# Mutating a nanobody against DivK

The target is the bacterial polar-differentiation response regulator DivK.

Target sequence: MSKTRVLIVEDEPNIVESLSFILQRADFDIDTALDGAEALWRLHRQSYSALILDLMLPGISGFDVLRSIRSDKVLENLPVIVLTAKGQAADRKAAEATGATAFVTKPFSNEDVVERVRKLTGG

Starting nanobody, numbered sequentially along the chain: EVQLVESGGGLVQPGGSLTLSCAASGFTIGDYVAAWYRQAPGKKRELVAYINGQGFTVYMKSVKGRFTISRDNAKNSVYLQMNSLRAEDTAVYYCAAPNSLTRAEYWGQGTLVTVSS

The predicted pose of the binder on its target:
């Protein structure tokens, strides 16, 4: 019996470790991608129940990742939780317009992240 | 048998152009994402360009505006048109496709592009 699988797309190693730890303890399977190119590749190799996406990625932007997801008939309904920093109201508005499902502001609480992921994955 | 075969690489002067081709066999490439990657000597393989099944394209920053990925489903092929080539574009270029139905990934053997005066 497989666990619900979540992809974390974030280039900051400490954030990736923290999110992975929090969600693995909450009984999720976790894959990670450090940039948008890796994220796009992983999204087409296997199914995920949700994506946690930092828009500020090196190389291919998180906005391009989100646009790619929403333009793909297989992925268009994938829940996407965007990680935002305080003071990034313009990025939040743009991400909402591009199709982000939910937002978590950095720094985040463990409980908020787990609750958001559970609500969006039904688990 | 699933294969991706690249062609069109070669030696070109800075500012020149090349068209790379990737012919797929054993599966229908138009049903999947296709991408071009490149690897320069001593460097990591990096995504150059990506096209999804609906025609949405993504490019790495350094090639945006100079390179164009396209697909011809009638020929079961993907192309990379490379314009305004620079020395830093020198690399082996690989055609790649993930296959979500089988959870497999397919890679070509690569075609060398050398940009040198």
């Amino acid at each position: 019996m497989s666990k619900t699988r979540v992809l974390i797309v974030e280039d900051e190693p400490n954030i990736v470790e923290s999110l992975s730890f929090i969600l693995q303890r909450a009984d999720f399977d976790i894959d990670t991608a450090l940039d948008g190119a890796e994220a796009l590749w992983r999204l087409h190799r296997q199914s995920y129940s949700a994506l946690i996406l930092d828009l500020m990625l090196p190389g291919i932007s998180g906005f391009d990742v989100l646009r790619s997801i929403r333009s793909d008939k297989v992925l268009e309904n994938l829940p996407v939780i965007v990680l935002t920093a305080k003071g990034q109201a313009a990025d939040r508005k743009a991400a909402e317009a591009t199709g982000a499902t939910a937002f978590v502001t950095k720094p985040f609480s463990n409980e908020d992240v787990v609750e958001r992921v559970r609500k969006l994955t039904g688990g | 048998e699933v294969q991706l075969v690249e062609s069109g690489g070669g030696l070109v002067q800075p500012g020149g152009s090349l068209t790379l081709s990737c012919a797929a066999s054993g599966f229908t490439i138009g049903d999947y994402v296709a991408a071009w990657y490149r690897q320069a000597p001593g460097k990591k393989r990096e995504l150059v360009a990506y096209i999804n099944g609906q025609g949405f394209t993504v490019y790495m920053k350094s090639v945006k505006g100079r390179f164009t990925i396209s697909r011809d489903n009638a020929k079961n092929s993907v192309y990379l048109q490379m314009n305004s080539l620079r020395a830093e574009d020198t690399a082996v270029y690989y055609c790649a496709a993930p296959n979500s139905l089988t959870r497999a990934e397919y890679w070509g053997q690569g075609t060398l592009v050398t940009v040198s005066s």

All structures and binding effects here are computed predictions, not experimental measurements.

## Step 1: Leu101Arg and Arg103Tyr

In the binder's CDR3, Leu101 has no lasting target contact, and Arg103 only grazes target Arg45, Gln46 and Ser47. Mutating both is predicted to stabilize the complex, and this variant becomes the working design. Arg101 rests on target Val74, while Tyr103 lies against the three residues that arginine grazed. Closer packing probably helps, though neither mutation is tested alone.

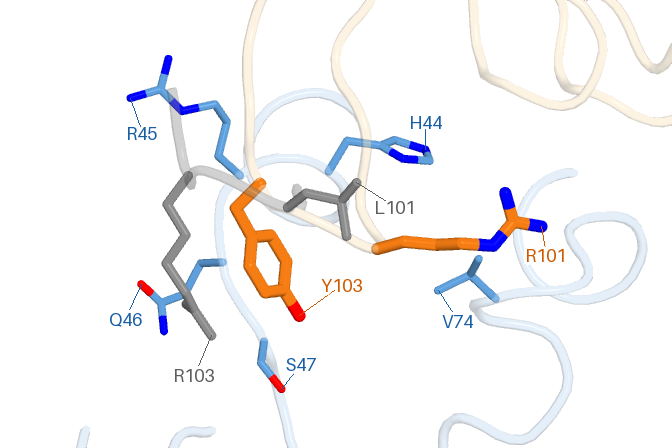
Leu101Arg and Arg103Tyr (old side chains gray, new orange) with target Arg45, Gln46, Ser47 and Val74 (blue). These views use one predicted model apiece and draw its polar contacts as dashes; the text follows the consensus of the predictions, so the two can differ.

## Step 2: Val33Phe and Val58Glu

Binder Val33 in CDR1 touches target His44, and Val58 in CDR2 meets target Leu40 and Ile60. The variant is far inferior by the score and is dropped. It cannot be placed reliably on DivK, so crowding by phenylalanine and burial of glutamate's charge are only possible explanations.

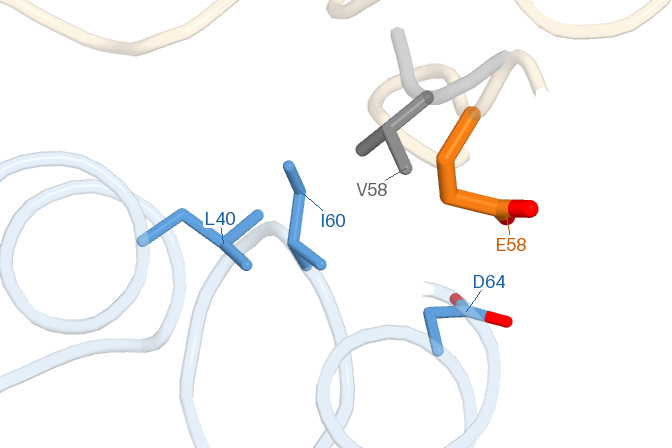
Val58Glu with target Leu40, Ile60 and Asp64.

## Step 3: Gln54Glu

Gln54 in CDR2 leans on target Lys73 and hydrogen-bonds to its backbone. Glutamate gives a poorer predicted binder, so glutamine stays. The packing survives but the bond disappears, probably because a carboxylate lacks the amide's hydrogen-bond donor.

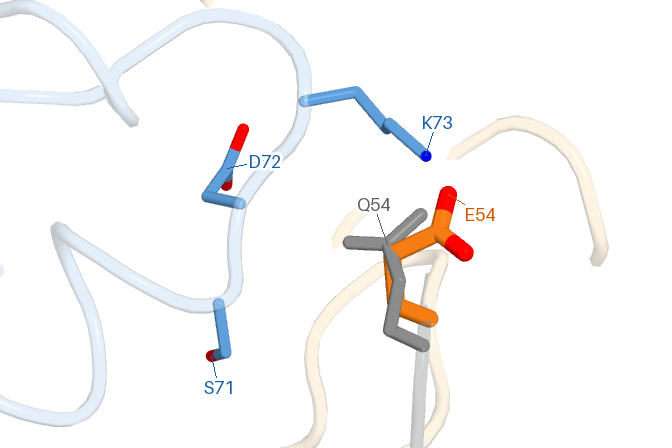
Gln54Glu with target Ser71, Asp72 and Lys73.

## Step 4: Phe56Leu and Tyr59Thr

In CDR2, Phe56 covers Arg67 and Ser68 on a target helix, while Tyr59 brushes target Ile60. The pair is predicted to destabilize the complex greatly and is discarded. Leu56 still meets the helix and Thr59 remains marginal, but binder Gln54 loses target Lys73. A flat ring may seat this loop better, although the loss of either aromatic could be responsible.

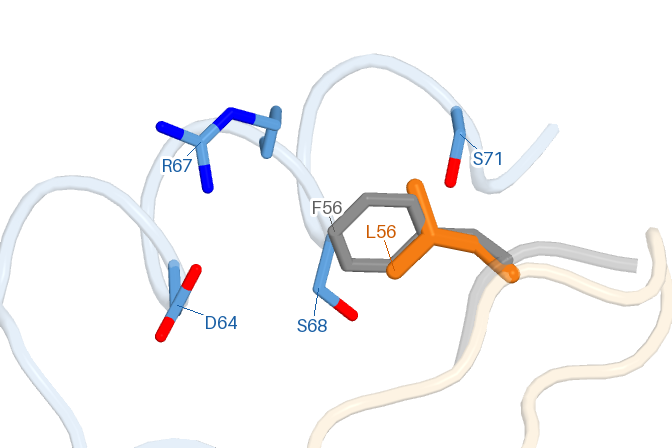
Phe56Leu with target Arg67, Ser68 and Ser71.

## Step 5: Asn52Phe and Tyr59His

Asn52 in CDR2 hydrogen-bonds to target Ser71, and binder Tyr59 hardly reaches target Ile60. The result is a much poorer predicted binder and is not kept. No dependable binding geometry emerges. Phenylalanine cannot make asparagine's bond and may be too large here.

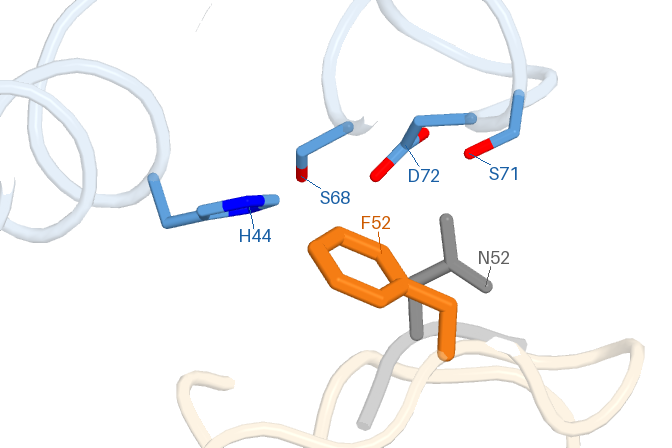
Asn52Phe, overlaid on the earlier design's pose, with target His44, Ser68 and Ser71.

## Step 6: Pro98Leu

Pro98 in CDR3 contacts target His44. Leucine is superior by the score and enters the working design. It spans target Trp41, His44 and Arg45, and binder Ser100 gains a hydrogen bond to His44. Wider coverage of this helix, or release of proline's backbone constraint, may explain the gain.

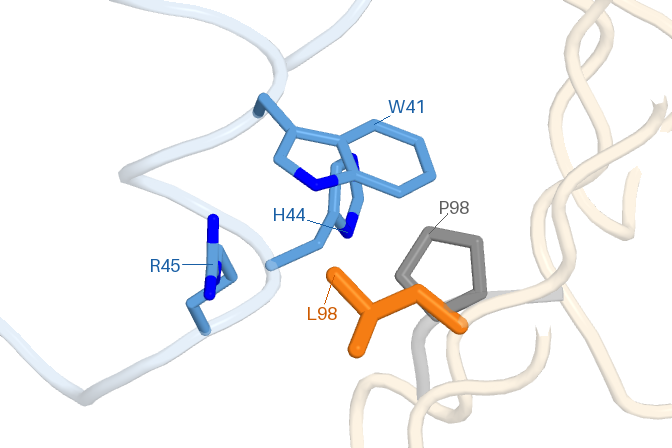
Pro98Leu with target Trp41, His44 and Arg45.

## Step 7: Gln54Trp and Ser100Tyr

Binder Gln54 bonds to the backbone of target Lys73, while Ser100 in CDR3 hydrogen-bonds to target His44 and touches Val74. By the score, the double mutant is far inferior, and it is set aside. Both rings reach target Asp72, with Tyr100 hydrogen-bonding to it, but both original bonds vanish. The new contacts apparently do not compensate.

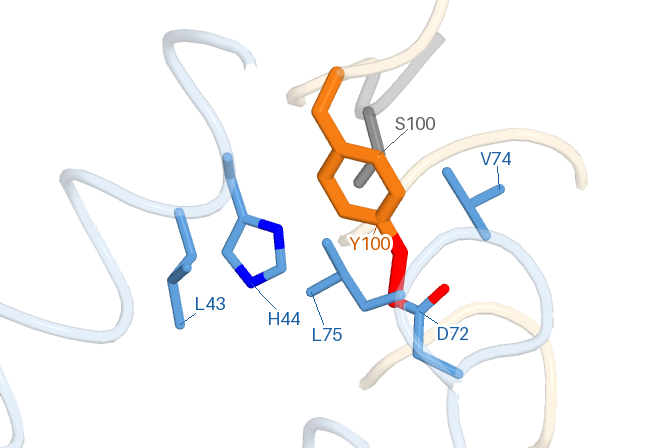
Ser100Tyr with target His44, Asp72 and Val74.

## Step 8: Tyr50Thr and Glu105Gln

Tyr50 in CDR2 sits against target Leu40 and His44 and hydrogen-bonds to His44 and Ser68. Glu105 in CDR3 forms a salt bridge with target Arg45. These mutations are predicted to destabilize the complex severely, and neither is retained. Thr50 seems too short to hold the target, and Gln105 reduces the salt bridge to a hydrogen bond. Either loss could matter.

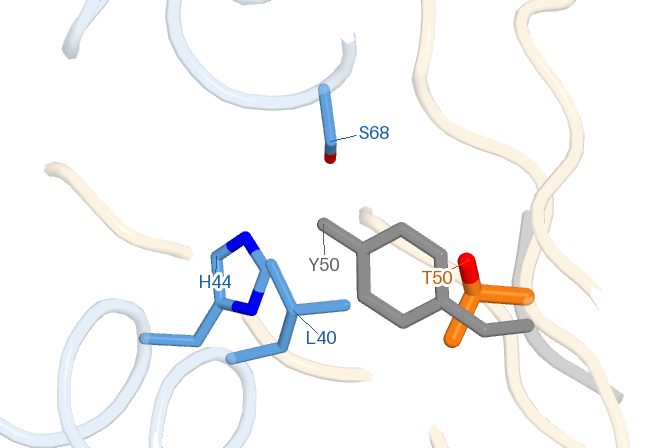
Tyr50Thr with target Leu40, His44 and Ser68.

## Step 9: Ser100Asp and Glu105Leu

Binder Ser100 hydrogen-bonds to target His44, and binder Glu105 pairs with target Arg45. Replacing them yields a far poorer predicted binder, which is rejected. Its placement is uncertain, but leucine cannot form a salt bridge, and aspartate might be repelled by target Asp72.

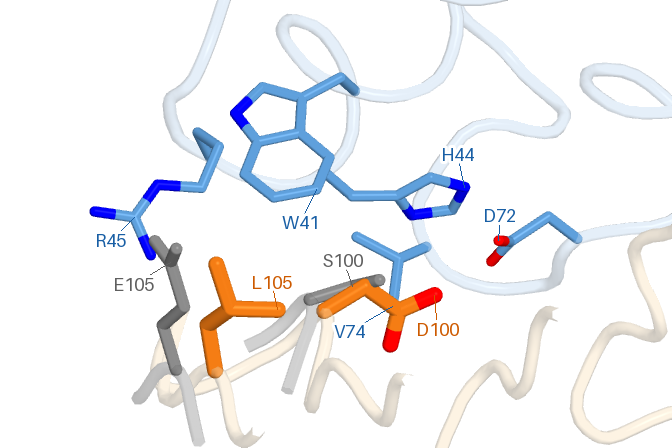
Ser100Asp and Glu105Leu with target Trp41, His44, Arg45 and Asp72.

## Step 10: Gln54Glu and Arg101Pro

Binder Gln54 and Arg101 hold one target loop, at Lys73 and Val74 respectively. The combination is much inferior by the score, leaving the working design unchanged. The bond to Lys73 goes, and neither Pro101 nor binder Ser100 keeps hold of Val74. Proline may distort this part of CDR3, though its effect is not isolated.

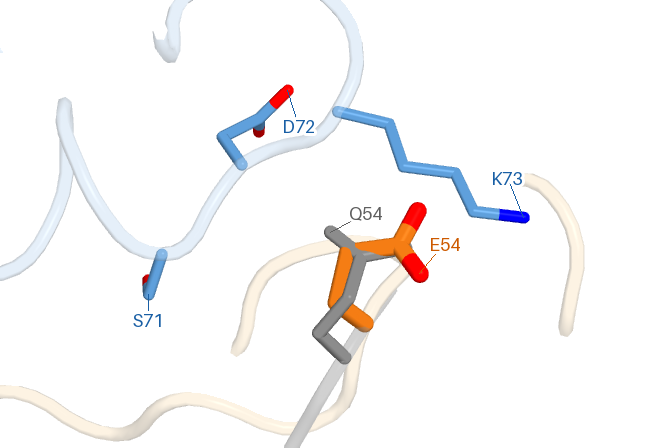
Gln54Glu beside target Ser71, Asp72 and Lys73.

## Step 11: Phe56Gln and Glu105Asp

Binder Phe56 lies across target Arg67, Ser68 and Ser71, and binder Glu105 bridges to target Arg45. A large destabilization of the complex is predicted, so both mutations are dropped. With no trustworthy structure, the cause is speculative: glutamine gives up the aromatic face, and aspartate may fall short of Arg45.

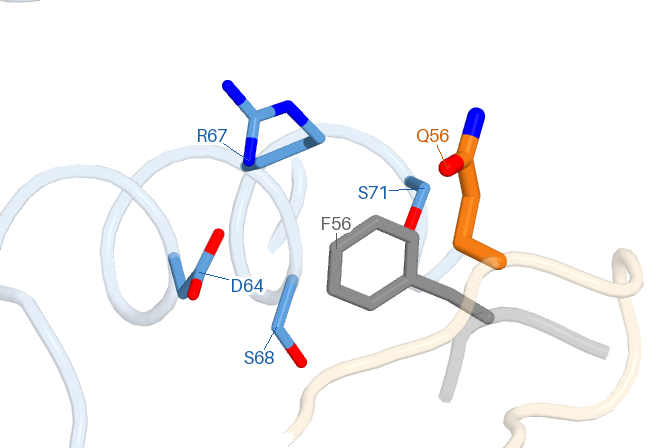
Phe56Gln with target Arg67, Ser68 and Ser71.

## Step 12: Ala97Phe and Leu98Val

In CDR3, Ala97 makes no persistent contact, while Leu98 touches target Trp41, His44 and Arg45. This variant is a better predicted binder and becomes the working design. Phe97 only skims Trp41, and Val98 keeps Trp41 and His44. Binder Glu105 gains a hydrogen bond to Trp41 as binder Tyr50 loses one to target Ser68. These trades do not clearly explain the improvement.

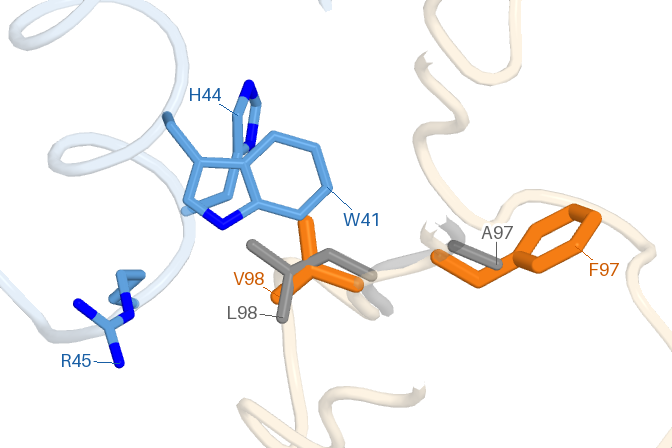
Ala97Phe and Leu98Val with target Trp41, His44 and Arg45.

## Step 13: Val33Thr and Asn99Gln

Binder Val33 rests against target His44, which Asn99 in CDR3 only brushes. The pair is inferior by the score and is not carried forward. Both new residues make similar contacts, but binder Glu105 stops packing against target Trp41. Threonine's hydroxyl may suit this spot less than a methyl, though the cause is unclear.

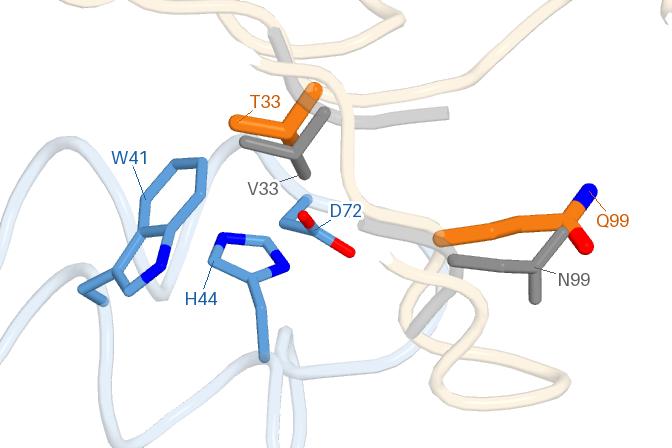
Val33Thr and Asn99Gln with target Trp41, His44 and Asp72.

## Step 14: Tyr103Asn

Binder Tyr103 now stretches along target His44 through Ser47 and hydrogen-bonds to the Ser47 backbone. Asparagine is predicted to destabilize the complex strongly, so tyrosine stays. Asn103 merely grazes target Arg45 and Gln46, and binder Ser100 and Arg101 lose target Val74. The ring probably both covers the target and braces CDR3.

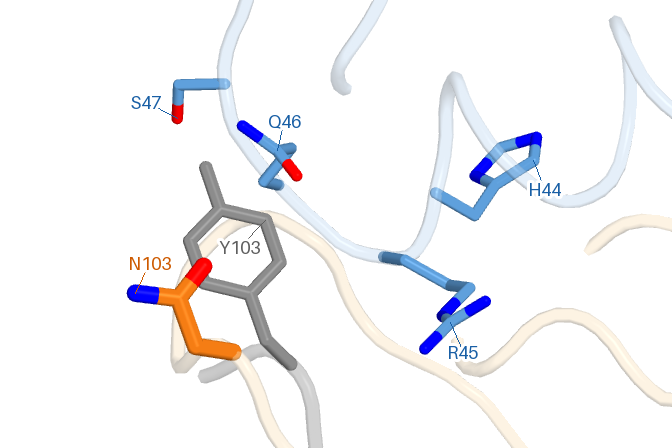
Tyr103Asn with target His44, Arg45, Gln46 and Ser47.

## Step 15: Asn99Ser and Tyr103Ile

Binder Asn99 skims target His44, whereas Tyr103 covers target His44 through Ser47. The mutant is a poorer predicted binder and is discarded. Ser99 stays peripheral, and Ile103 meets only target Gln46. Isoleucine likely preserves some packing but lacks tyrosine's reach and hydroxyl.

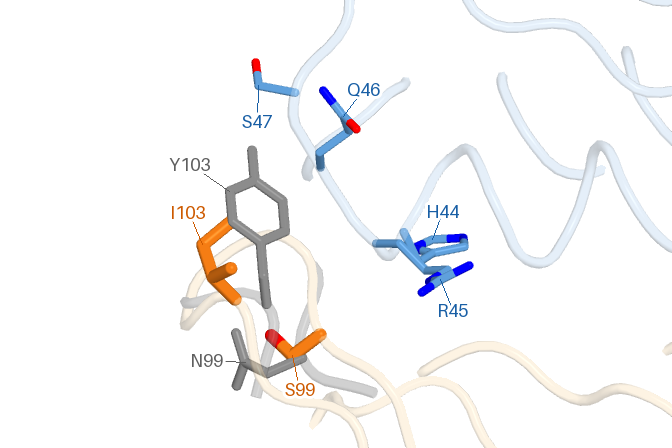
Asn99Ser and Tyr103Ile with target His44 through Ser47.

## Step 16: Tyr103Trp

A larger aromatic replaces binder Tyr103, which lines target His44 through Ser47 and bonds to the Ser47 backbone. Tryptophan proves inferior by the score and is not adopted. It retains target Arg45, Gln46 and Ser47 but loses His44 and the bond, suggesting that tyrosine's shape and hydroxyl matter beyond aromatic bulk.

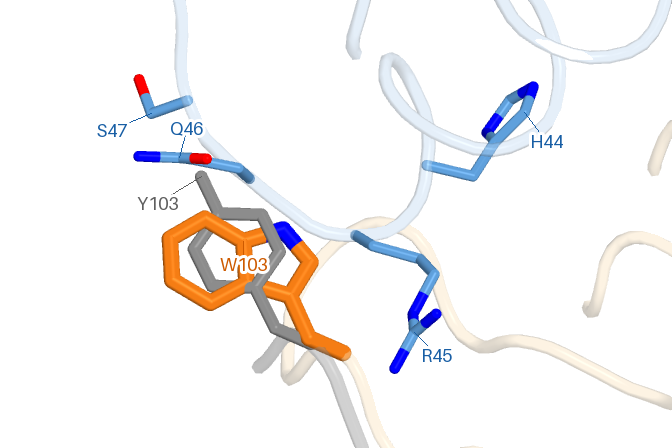
Tyr103Trp with target His44 through Ser47.

## Step 17: Val98Phe and Arg101Leu

Binder Val98 contacts target Trp41 and His44, and binder Arg101 touches target Val74. Together the mutations are predicted to destabilize the complex, and the working design stands. Both replacements keep those partners, but binder Ala35 and Tyr37 lose Trp41. The bulky phenylalanine may prop the surfaces apart.

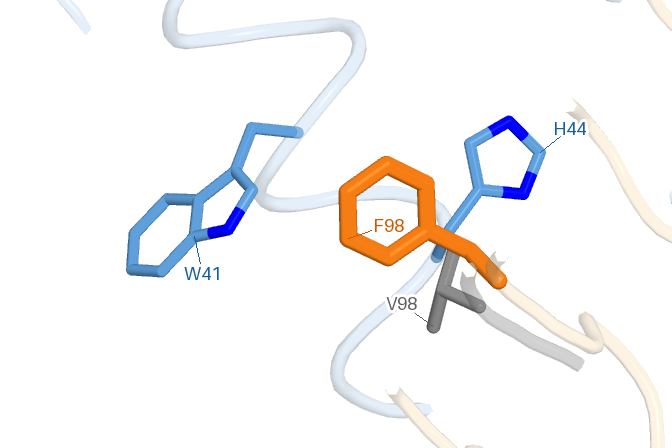
Val98Phe with target Trp41 and His44.

## Step 18: Gln54Glu

This mutation recurs with a changed CDR3, while binder Gln54 still bonds to the backbone of target Lys73. The variant is about equal by the score, and glutamine is retained. Glu54 again keeps the packing without the bond, and binder Trp107 loses target Trp41. The bond's value seems to depend on context, in a way the contacts do not explain.

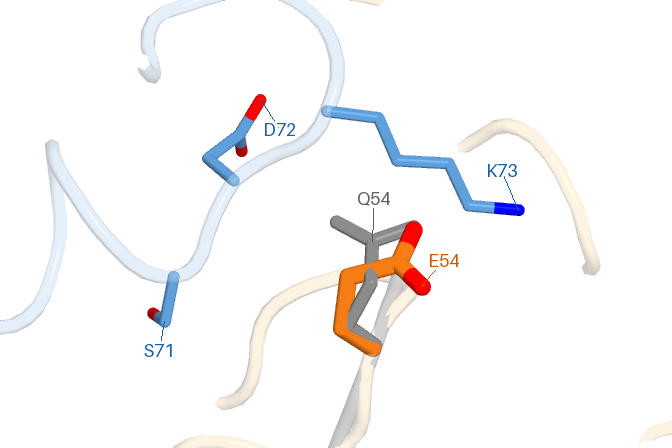
Gln54Glu near target Ser71, Asp72 and Lys73.

## The final design and what DivK wants

The best design comes from step 12 and carries Ala97Phe, Pro98Val, Leu101Arg and Arg103Tyr. It is a far better predicted binder than the start, with a confidently modelled interface.

Final sequence: EVQLVESGGGLVQPGGSLTLSCAASGFTIGDYVAAWYRQAPGKKRELVAYINGQGFTVYMKSVKGRFTISRDNAKNSVYLQMNSLRAEDTAVYYCAFVNSRTYAEYWGQGTLVTVSS

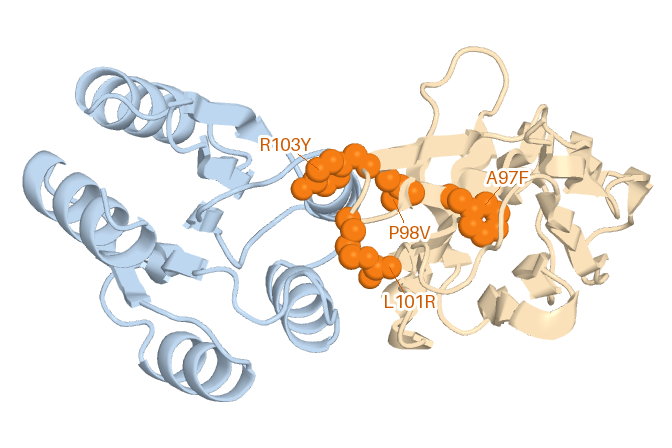
The final complex, with DivK pale blue, the binder pale orange and mutated side chains as orange spheres.

The predictions favor a binder that encloses target Trp41 and His44. Binder Ala35, Tyr37, Ala96 and Trp107 surround the tryptophan, Val33 and Tyr50 meet the histidine, and a moderate aliphatic residue at 98 touches both. The clearest preference is tyrosine at binder position 103, where asparagine and tryptophan each do worse alone.

Evidence from paired mutations is less direct. In the binder it favors aromatics at 50 and 56, valines at 33 and 58, small neutral hydrogen-bonding residues at 52 and 100, arginine at 101, and glutamate at 105 facing target Arg45. Glutamine at 54 is a softer preference.

The predictions argue against shrinking the contacting aromatics, adding bulk at binder positions 33, 52 or 100, placing acids at 58 or 100, or using phenylalanine at 98 or proline at 101.